# Varying a minibinder against a rhodanese-like protein

The target is a rhodanese-like domain-containing protein from Bacteroidota.

Target sequence: MLNEAIKAFRCEELRELMHKEGEDIELVDIRRAADFCEGFIPGSVFLGLTGQFKEYASALLHPRRQIILVAPEGELEPGLALLSEAGLANIAGYVKGGLEAWKELGDPRDMIINVDAGEMAMDIPFDKNLVVLDVRQRWEFAEGHVQGAVNLPVAEMKDPLNIAQFDERDNLYLHSAYGYRSVIAASLLKIQGYHNLRNVTGGWDSIQHTRGIKIEKESASLN

Starting binder sequence: MYVPTDRREVRLTREAAERLFRRMLRQGSRDWIRWNDMLLFILRIEELPSGDVIIEYEEWEPERR

Predicted starting complex, target first:
């Protein structure tokens, strides 16, 4: 019943709609972070249901834009419910057949390259353009972070100037606490045309226990 | 031709502002930056006691049709 009240967009319709009205549409992928990284419809925002979905949906999605969901069939109704609870009522529909239908058409997919903390540790000393981008909250960053990391909380990435500090020469290694927020951040960067990025799997939880990564802490007098 | 579409204000850390201004300087610009198909014009810069920077800017997009 709820699924029949919203439109099931065929992939051909979606492609055409994104060309015509892309700025008025939010394509929201509610799958798991690992699945998103392996392949997604270009232009999708990742907002997986298994994380802090309502918080980031309300912070990042524009209430006047139409939302189209990319979801596994059984997860559409939970996604719709959570969007409603976040105050996001402008839902146009969902992609019929989800990512699988997109793949069957042979249309291009995007992906996010994953690395682990050990790989990042090996790369840091040999890449002068490597930037560790920590998308956790400022209080999390203050309690401990990679030496020289840039802190940009994911909710602030909706503003273009926050992202404009980086250019294509920067080789971004994004991380969050556990790998949810960093995939959101990666999707936002991809939408803005920034593709030179990697997601650090396991996030700060892995990084803080990885040999070869220098950790620093901000002063407790920041109050 | 570019036309103004939005005017926004954002708070950046000192470090983020420094990275932004260094990027602008490398590109030979003093008060704008190209962002995708937009231009972002810096209208006002205010430094806060914390060291954070408030930037007011204007988005300019290519004229449609």
């Amino acid at each position: 019943m709820l699924n029949e009240a919203i439109k099931a967009f065929r992939c051909e319709e979606l492609r055409e709609l994104m060309h015509k009205e892309g700025e008025d549409i939010e394509l929201v992928d509610i799958r798991r972070a690992a699945d998103f990284c392996e392949g997604f419809i270009p232009g999708s925002v990742f907002l997986g249901l298994t994380g802090q979905f309502k918080e980031y949906a309300s912070a990042l999605l524009h209430p006047r834009r139409q939302i189209i969901l990319v979801a596994p069939e059984g997860e559409l109704e939970p996604g719709l419910a959570l969007l409603s609870e976040a105050g996001l009522a402008n839902i146009a529909g969902y992609v019929k057949g989800g990512l699988e239908a997109w793949k069957e058409l042979g249309d291009p997919r995007d992906m996010i390259i994953n690395v682990d903390a050990g790989e990042m540790a090996m790369d840091i000393p040999f890449d002068k353009n490597l930037v560790v981008l920590d998308v956790r909250q400022r209080w999390e960053f203050a309690e401990g972070h990679v030496q020289g990391a840039v802190n940009l909380p994911v909710a602030e990435m909706k503003d273009p100037l926050n992202i404009a500090q980086f250019d294509e020469r920067d080789n971004l290694y994004l991380h969050s606490a556990y790998g949810y927020r960093s995939v959101i951040a990666a999707s936002l960067l991809k939408i803005q045309g920034y593709h030179n990025l990697r997601n650090v799997t396991g996030g700060w939880d892995s990084i803080q226990h990885t040999r070869g990564i220098k950790i620093e802490k901000e002063s407790a007098s920041l109050n | 031709m570019y036309v103004p579409t939005d005017r926004r204000e954002v708070r950046l850390t000192r470090e983020a502002a420094e990275r932004l201004f260094r990027r602008m300087l490398r590109q030979g610009s003093r008060d704008w930056i190209r962002w995708n198909d937009m231009l972002l014009f810096i209208l006002r810069i205010e430094e806060l006691p914390s060291g954070d920077v408030i930037i007011e800017y204007e988005e300019w997009e290519p004229e449609r049709r």

However plausible they look, the structures and binding effects described here are computed predictions, and none has been measured.

## 1. W35V

Q: The binder's Trp35, on strand 2, lies against the target's Pro160, Ile163, Ala164 and Gln192, and hydrogen-bonds to Gln192. What happens when W35V shrinks it?

A: The design is predicted to bind more tightly and becomes the parent, the best design so far and the base for the next mutation. Val35 touches only Ala164 and Gln192. Binder Arg8 gains a salt bridge with target Asp159, binder Ile33 reaches Ala164, and binder Asn36 moves its hydrogen bond from Gln192 to the backbone of target Ile191. A compact side chain that suits a strand probably lets its neighbors settle against the target.

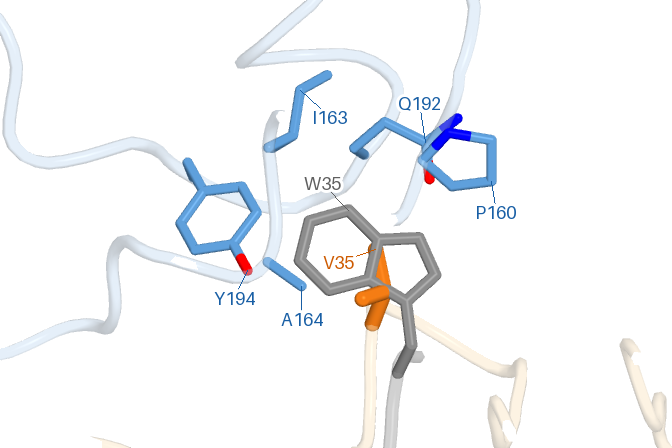
W35V, with the old side chain in gray, the new one in orange, and target residues including Pro160, Ala164 and Gln192 in blue. In every panel, a dashed line is a polar contact in that particular model; the description keeps to bonds found in a majority of the models.

## 2. V35Y

Q: Binder Val35 rests on the target's Ala164 and Gln192. How does an aromatic ring fare there, with V35Y?

A: Predicted binding is weaker, so valine stays. Tyr35 makes the same contacts as tryptophan did, including the hydrogen bond to Gln192. However, binder Asn36 loses its bond to target Ile191, and target Glu23 loses a salt bridge with binder Arg64 while ending up near the like-charged binder Asp37. The ring seems to gain contacts at its neighbors' expense.

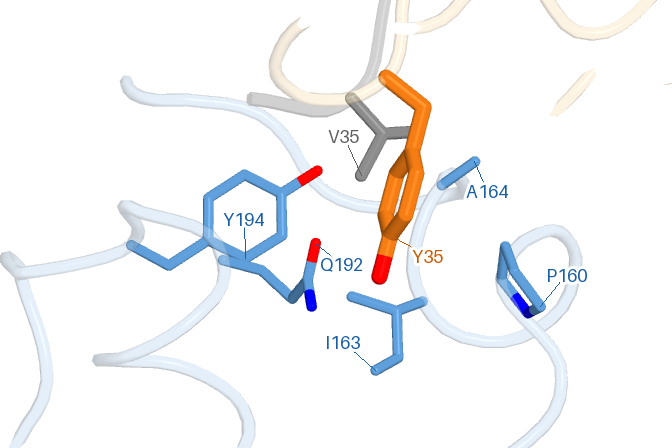
V35Y beside target residues Pro160, Ile163, Ala164 and Gln192.

## 3. N36G

Q: Asn36, in a binder loop, touches target Gln192 and hydrogen-bonds to the backbone of target Ile191. What if N36G removes its side chain?

A: The design ranks better, and N36G is carried forward. Gly36 forms a hydrogen bond directly between its own backbone and that of Gln192. Glycine allows backbone angles that are difficult for other residues, which may help the loop make this close approach.

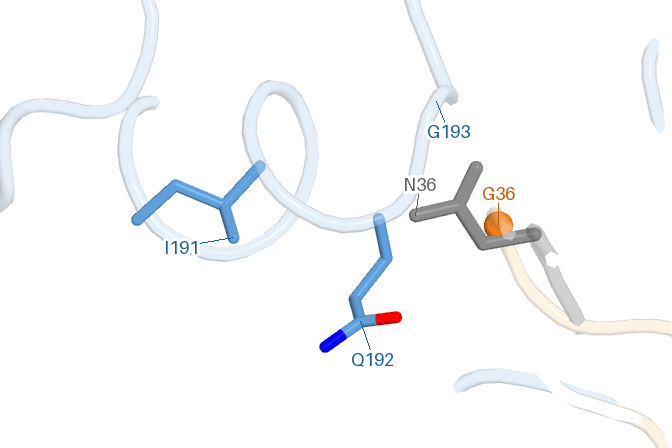
N36G with target residues Ile191, Gln192 and Gly193.

## 4. V35W

Q: With glycine next door, binder Val35 still contacts the target's Ala164 and Gln192. What does returning to tryptophan with V35W do?

A: Predicted binding is far weaker, and the parent stands. Trp35 again reaches target Pro160 and Ile163 and hydrogen-bonds to Gln192. But the backbone bond from binder Gly36 disappears, and binder Met38 loses touch with Pro160. The bulky ring probably holds the loop away from the target.

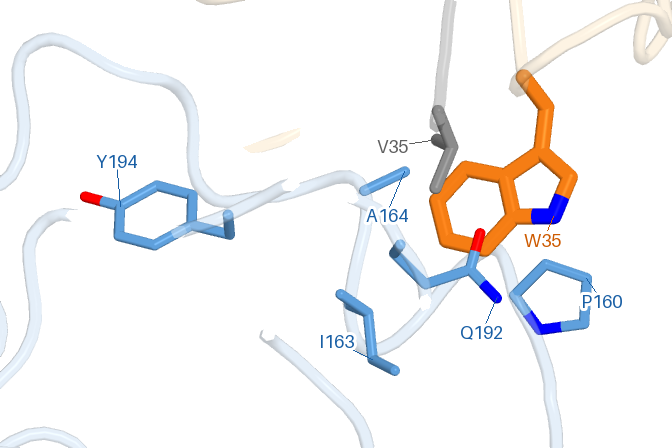
V35W among target residues Pro160, Ile163, Ala164 and Gln192.

## 5. R23V

Q: Arg23, on binder helix 1, hydrogen-bonds to the target's Tyr194 and to the backbone of its Ala164 and Phe166, while leaning on Asp167. How does R23V compare?

A: It ranks about the same and is not kept. Val23 gives up the hydrogen bonds and sits against target Gln165, Phe166 and Asp167. That packing may offset the loss, since polar groups must shed water to bond at an interface and their net benefit can be small.

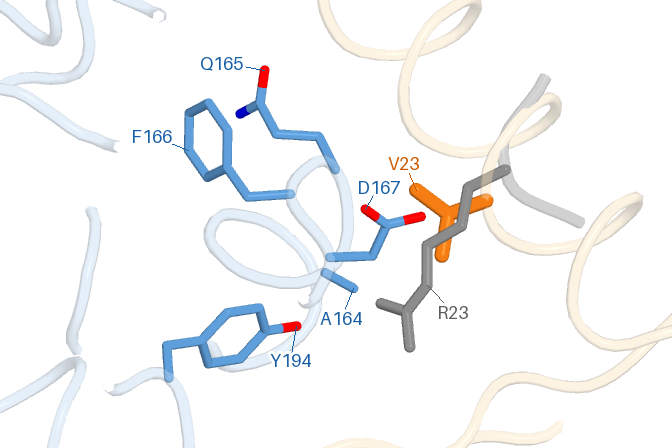
R23V with target residues Ala164 through Asp167 and Tyr194.

## 6. R65Y

Q: Arg65, the binder's last residue, has no lasting contact with the target. Does R65Y make a difference?

A: Predicted binding is essentially unchanged, and the parent keeps arginine. Tyr65 finds no stable partner either, so this end of the chain probably contributes little to the interface.

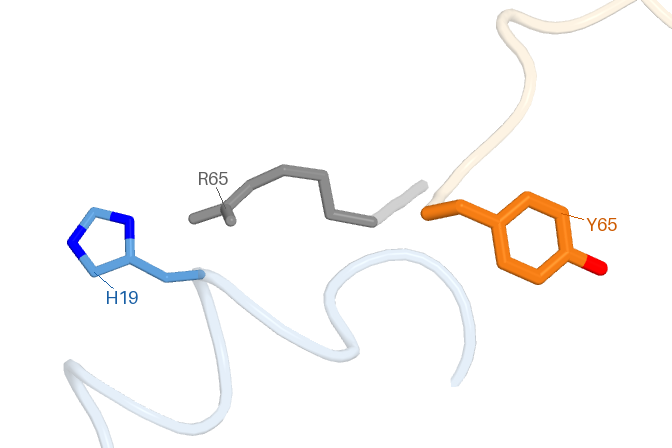
R65Y shown with target residue His19.

## 7. Q27K

Q: Gln27, on binder helix 1, makes no consistent contact with the target. What comes of adding a positive charge with Q27K?

A: The design ranks level with the parent, which stays. Lys27 forms a salt bridge with target Glu168, and binder Arg23 replaces binder Arg19 against target Phe166. A salt bridge at the rim of an interface competes with water, which may be why this one adds so little.

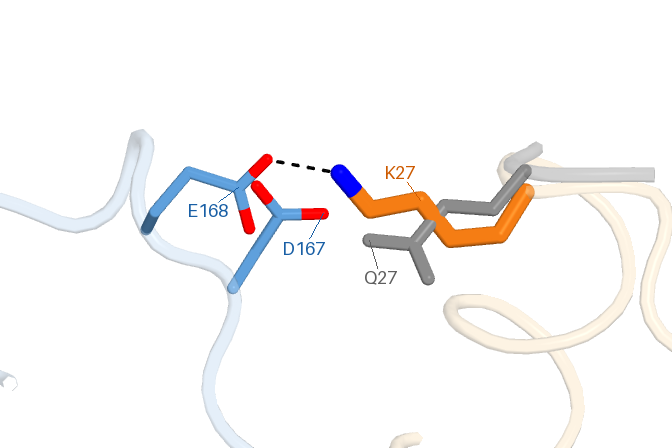
Q27K near target residues Asp167 and Glu168.

## 8. V10W

Q: Val10, on binder strand 1, sits against the target's Asp159 and Leu161. What is the effect of enlarging it with V10W?

A: The mutation is predicted to destabilize the complex greatly and is dropped. Trp10 keeps valine's partners and adds target Glu156 and Asn162, hydrogen-bonding to the latter. Meanwhile, binder Leu12 shifts from Asn162 to Leu161, and binder Leu20 loses Leu161. The large ring likely disturbs the way the binder closes around that target leucine.

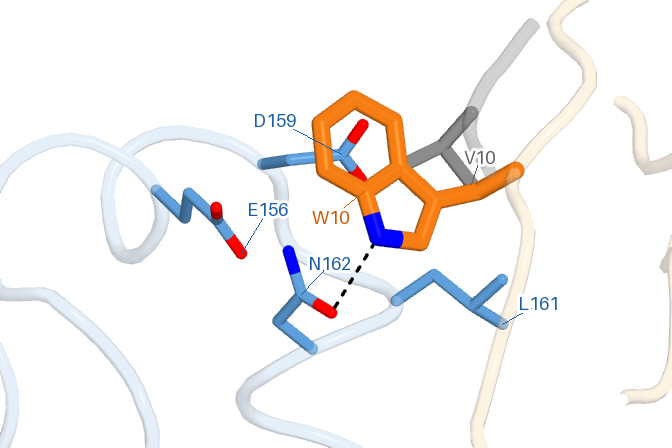
V10W with target residues Glu156, Asp159, Leu161 and Asn162.

## 9. L12M

Q: Further along strand 1, binder Leu12 touches target Asn162. How does the design respond to L12M?

A: Predicted binding is stronger, making this the new parent. Met12 contacts target Leu161 instead of Asn162, while binder Arg19 loses contact with target Phe166. Methionine is unbranched and flexible, so it may reach this more hydrophobic partner without crowding the other binder residues gathered there.

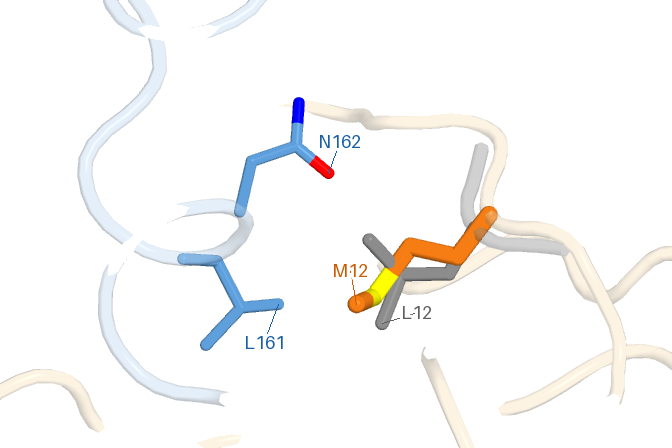
L12M beside target residues Leu161 and Asn162.

## 10. E59I

Q: Glu59, on binder strand 4, only grazes target Pro160. What happens when E59I makes it hydrophobic?

A: The mutation is predicted to stabilize the complex and joins the parent. Ile59 also just brushes Pro160, so the contacts do not explain the gain. Isoleucine might steady the strand, or removing a negative charge might help near an acidic stretch of the target.

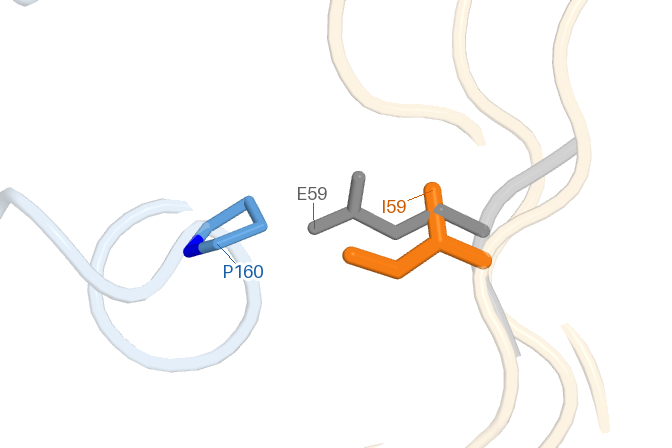
E59I near target residue Pro160.

## 11. V35W

Q: The parent now carries Met12 and Ile59, and its Val35 still meets the target's Ala164 and Gln192. How does V35W fare in this setting?

A: The design is predicted to bind more weakly, so Val35 remains. Trp35 touches target Ile163, Ala164, Gln192 and Tyr194 and hydrogen-bonds to Gln192. Binder Gly36 again loses its backbone bond, and binder Arg23 loses its bonds to target Phe166 and Tyr194. As with the earlier aromatic variants, bulk here appears to cost nearby hydrogen bonds.

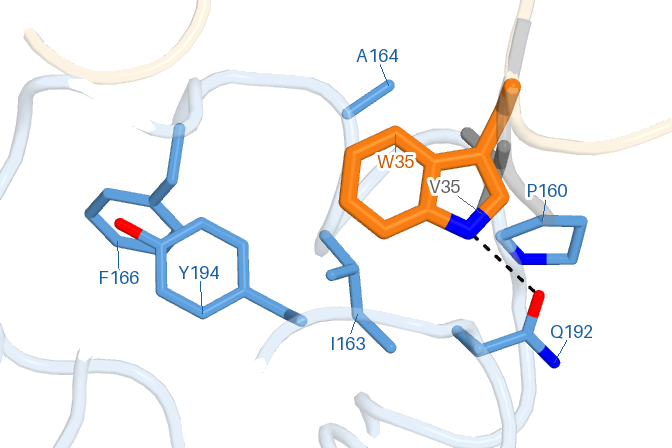
V35W with target residues Ile163, Ala164, Phe166, Gln192 and Tyr194.

## 12. L20N

Q: Leu20, on binder helix 1, nestles against the target's Leu161, Ala164 and Gln165. What does L20N, a polar replacement of similar size, do?

A: It ranks far worse and is discarded. The prediction cannot place this binder reliably on the target, so there are no new contacts to describe. A likely reason is that an amide is costly to bury against Leu161 and Ala164, and asparagine also suits a helix less well than leucine.

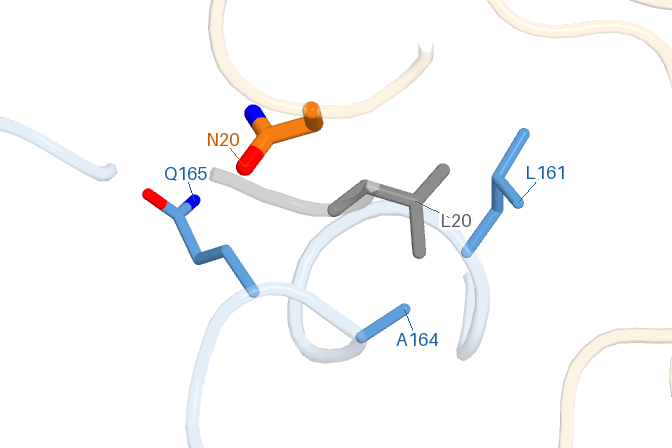
The L20N site with target residues Leu161, Ala164 and Gln165.

## 13. M38F

Q: Met38, on binder strand 3, leans against target Pro160. Does an aromatic ring, through M38F, change things?

A: Predicted binding holds about steady, and the parent retains methionine. Phe38 rests on the same proline. Either hydrophobic side chain seems able to cover this patch, with no evident advantage for the ring.

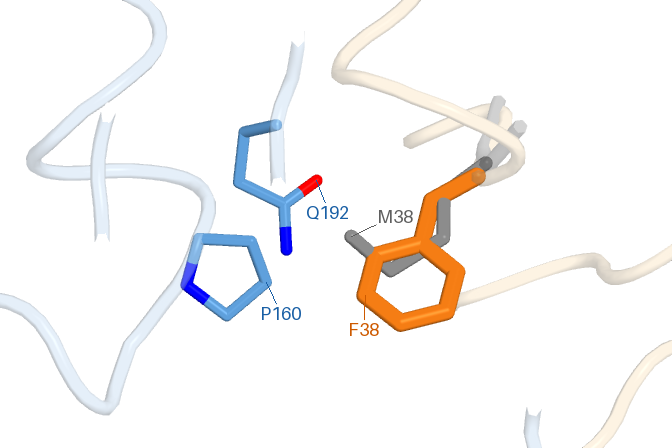
M38F beside target residues Pro160 and Gln192.

## 14. D37N

Q: Asp37, in a binder loop, has no regular partner on the target. What follows when D37N removes its charge?

A: The ranking hardly moves, and the mutation is left out. Asn37 hydrogen-bonds to target Glu23, and binder Ile33 comes into contact with target Ala164. The new bond links one loop to another and may be too mobile or exposed to add much.

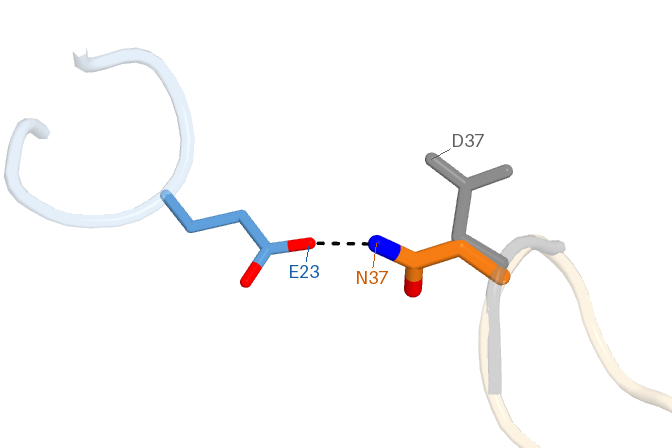
D37N with target residue Glu23.

## 15. Y57I

Q: Tyr57, on binder strand 4, lies against target Leu161. How does Y57I, which installs a smaller hydrophobic residue, turn out?

A: The design is predicted to bind far more weakly, so tyrosine stays. Ile57 still touches Leu161, binder Ile33 and Val35 gain contacts, and binder Arg8 loses its hydrogen bond to the backbone of target Lys158. These changes alone do not explain so large a drop. Perhaps the short, branched side chain covers Leu161 less completely.

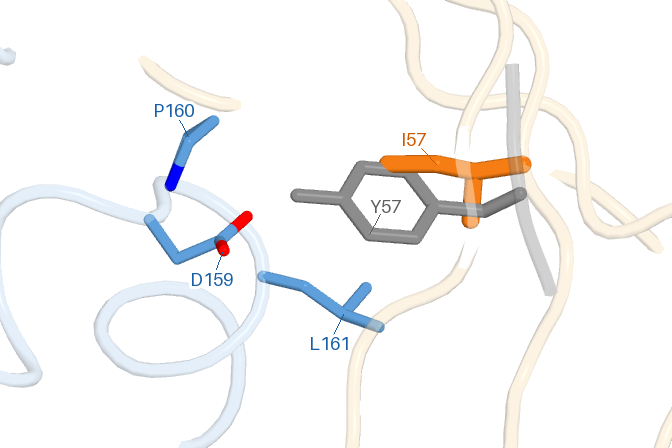
Y57I near target residues Asp159, Pro160 and Leu161.

## 16. A16Y

Q: Ala16, on binder helix 1, makes only glancing contact with target Gln165. What happens when A16Y extends its reach?

A: Predicted binding is much weaker, and the parent is unchanged. Tyr16 presses against target Leu152 and Gln165 and hydrogen-bonds to the backbone of target Asn151. In exchange, binder Val10 loses target Asp159 and binder Leu20 loses Gln165. The ring may act as a wedge that loosens the existing fit.

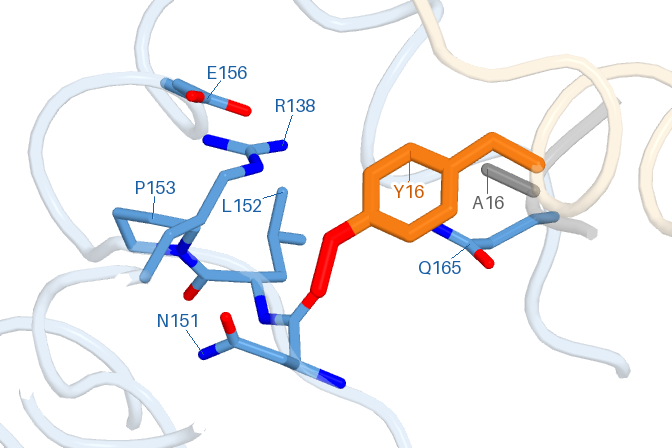
A16Y among target residues including Asn151, Leu152 and Gln165.

## 17. Y57R

Q: Binder Tyr57 still rests on target Leu161. How does a long, charged side chain fare there, with Y57R?

A: The design ranks about the same as the parent and does not replace it. Arg57 keeps the Leu161 contact and forms a salt bridge with target Asp159. Binder Arg8 loses its bond to target Lys158, as it does with Y57I, so that loss is unlikely to explain the isoleucine result by itself. Arginine's long stem may stand in for the ring, helped by the salt bridge.

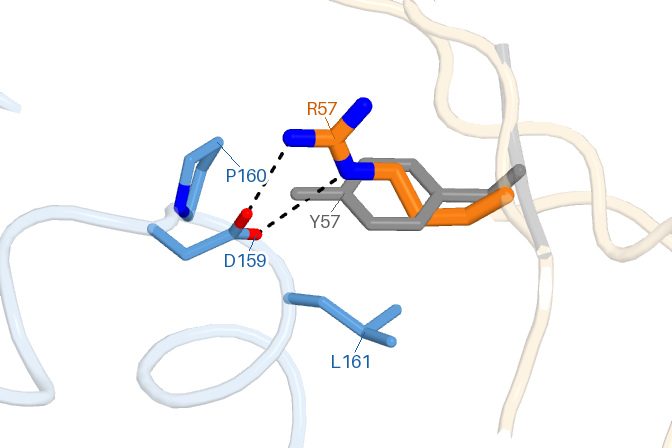
Y57R with target residues Asp159, Pro160 and Leu161.

## The best design

The best design is number 10, which carries L12M+W35V+N36G+E59I. It ranks far better than the starting binder, and its interface is predicted with confidence.

Final binder sequence: MYVPTDRREVRMTREAAERLFRRMLRQGSRDWIRVGDMLLFILRIEELPSGDVIIEYEIWEPERR

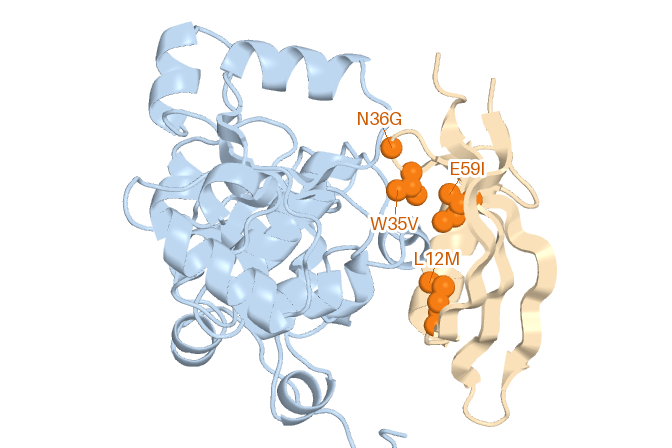
The whole final complex, with the target in pale blue, the binder in pale orange and the side chains changed by L12M+W35V+N36G+E59I as orange spheres.

## What this target wants from a binder

The predictions favor a snug, mostly hydrophobic cradle around target Leu161, built from binder Val10, Met12, Leu20, Leu40, Ile55 and Tyr57. They prefer a compact residue at position 10, flexible methionine at 12 and hydrophobic leucine at 20. Position 57 appears to need reach, which tyrosine or arginine supplies. Near target Pro160, binder position 38 accepts methionine or phenylalanine, and isoleucine outranks glutamate at 59.

Beside target Gln192, the predictions favor small residues: valine at binder position 35 and glycine at 36, where the backbones hydrogen-bond. Binder Arg19 and Arg26 pair with target Asp170 and Asp167, though no design tests their importance. Binder Arg23 can give way to valine at little predicted cost.

The predictions disfavor large aromatic rings at binder positions 10, 16 and 35, polar asparagine at 20 and isoleucine at 57. Extra polar contacts from positions 27 and 37 bring no clear gain. On this surface, a larger side chain is best judged by what its neighbors lose as well as by what it touches.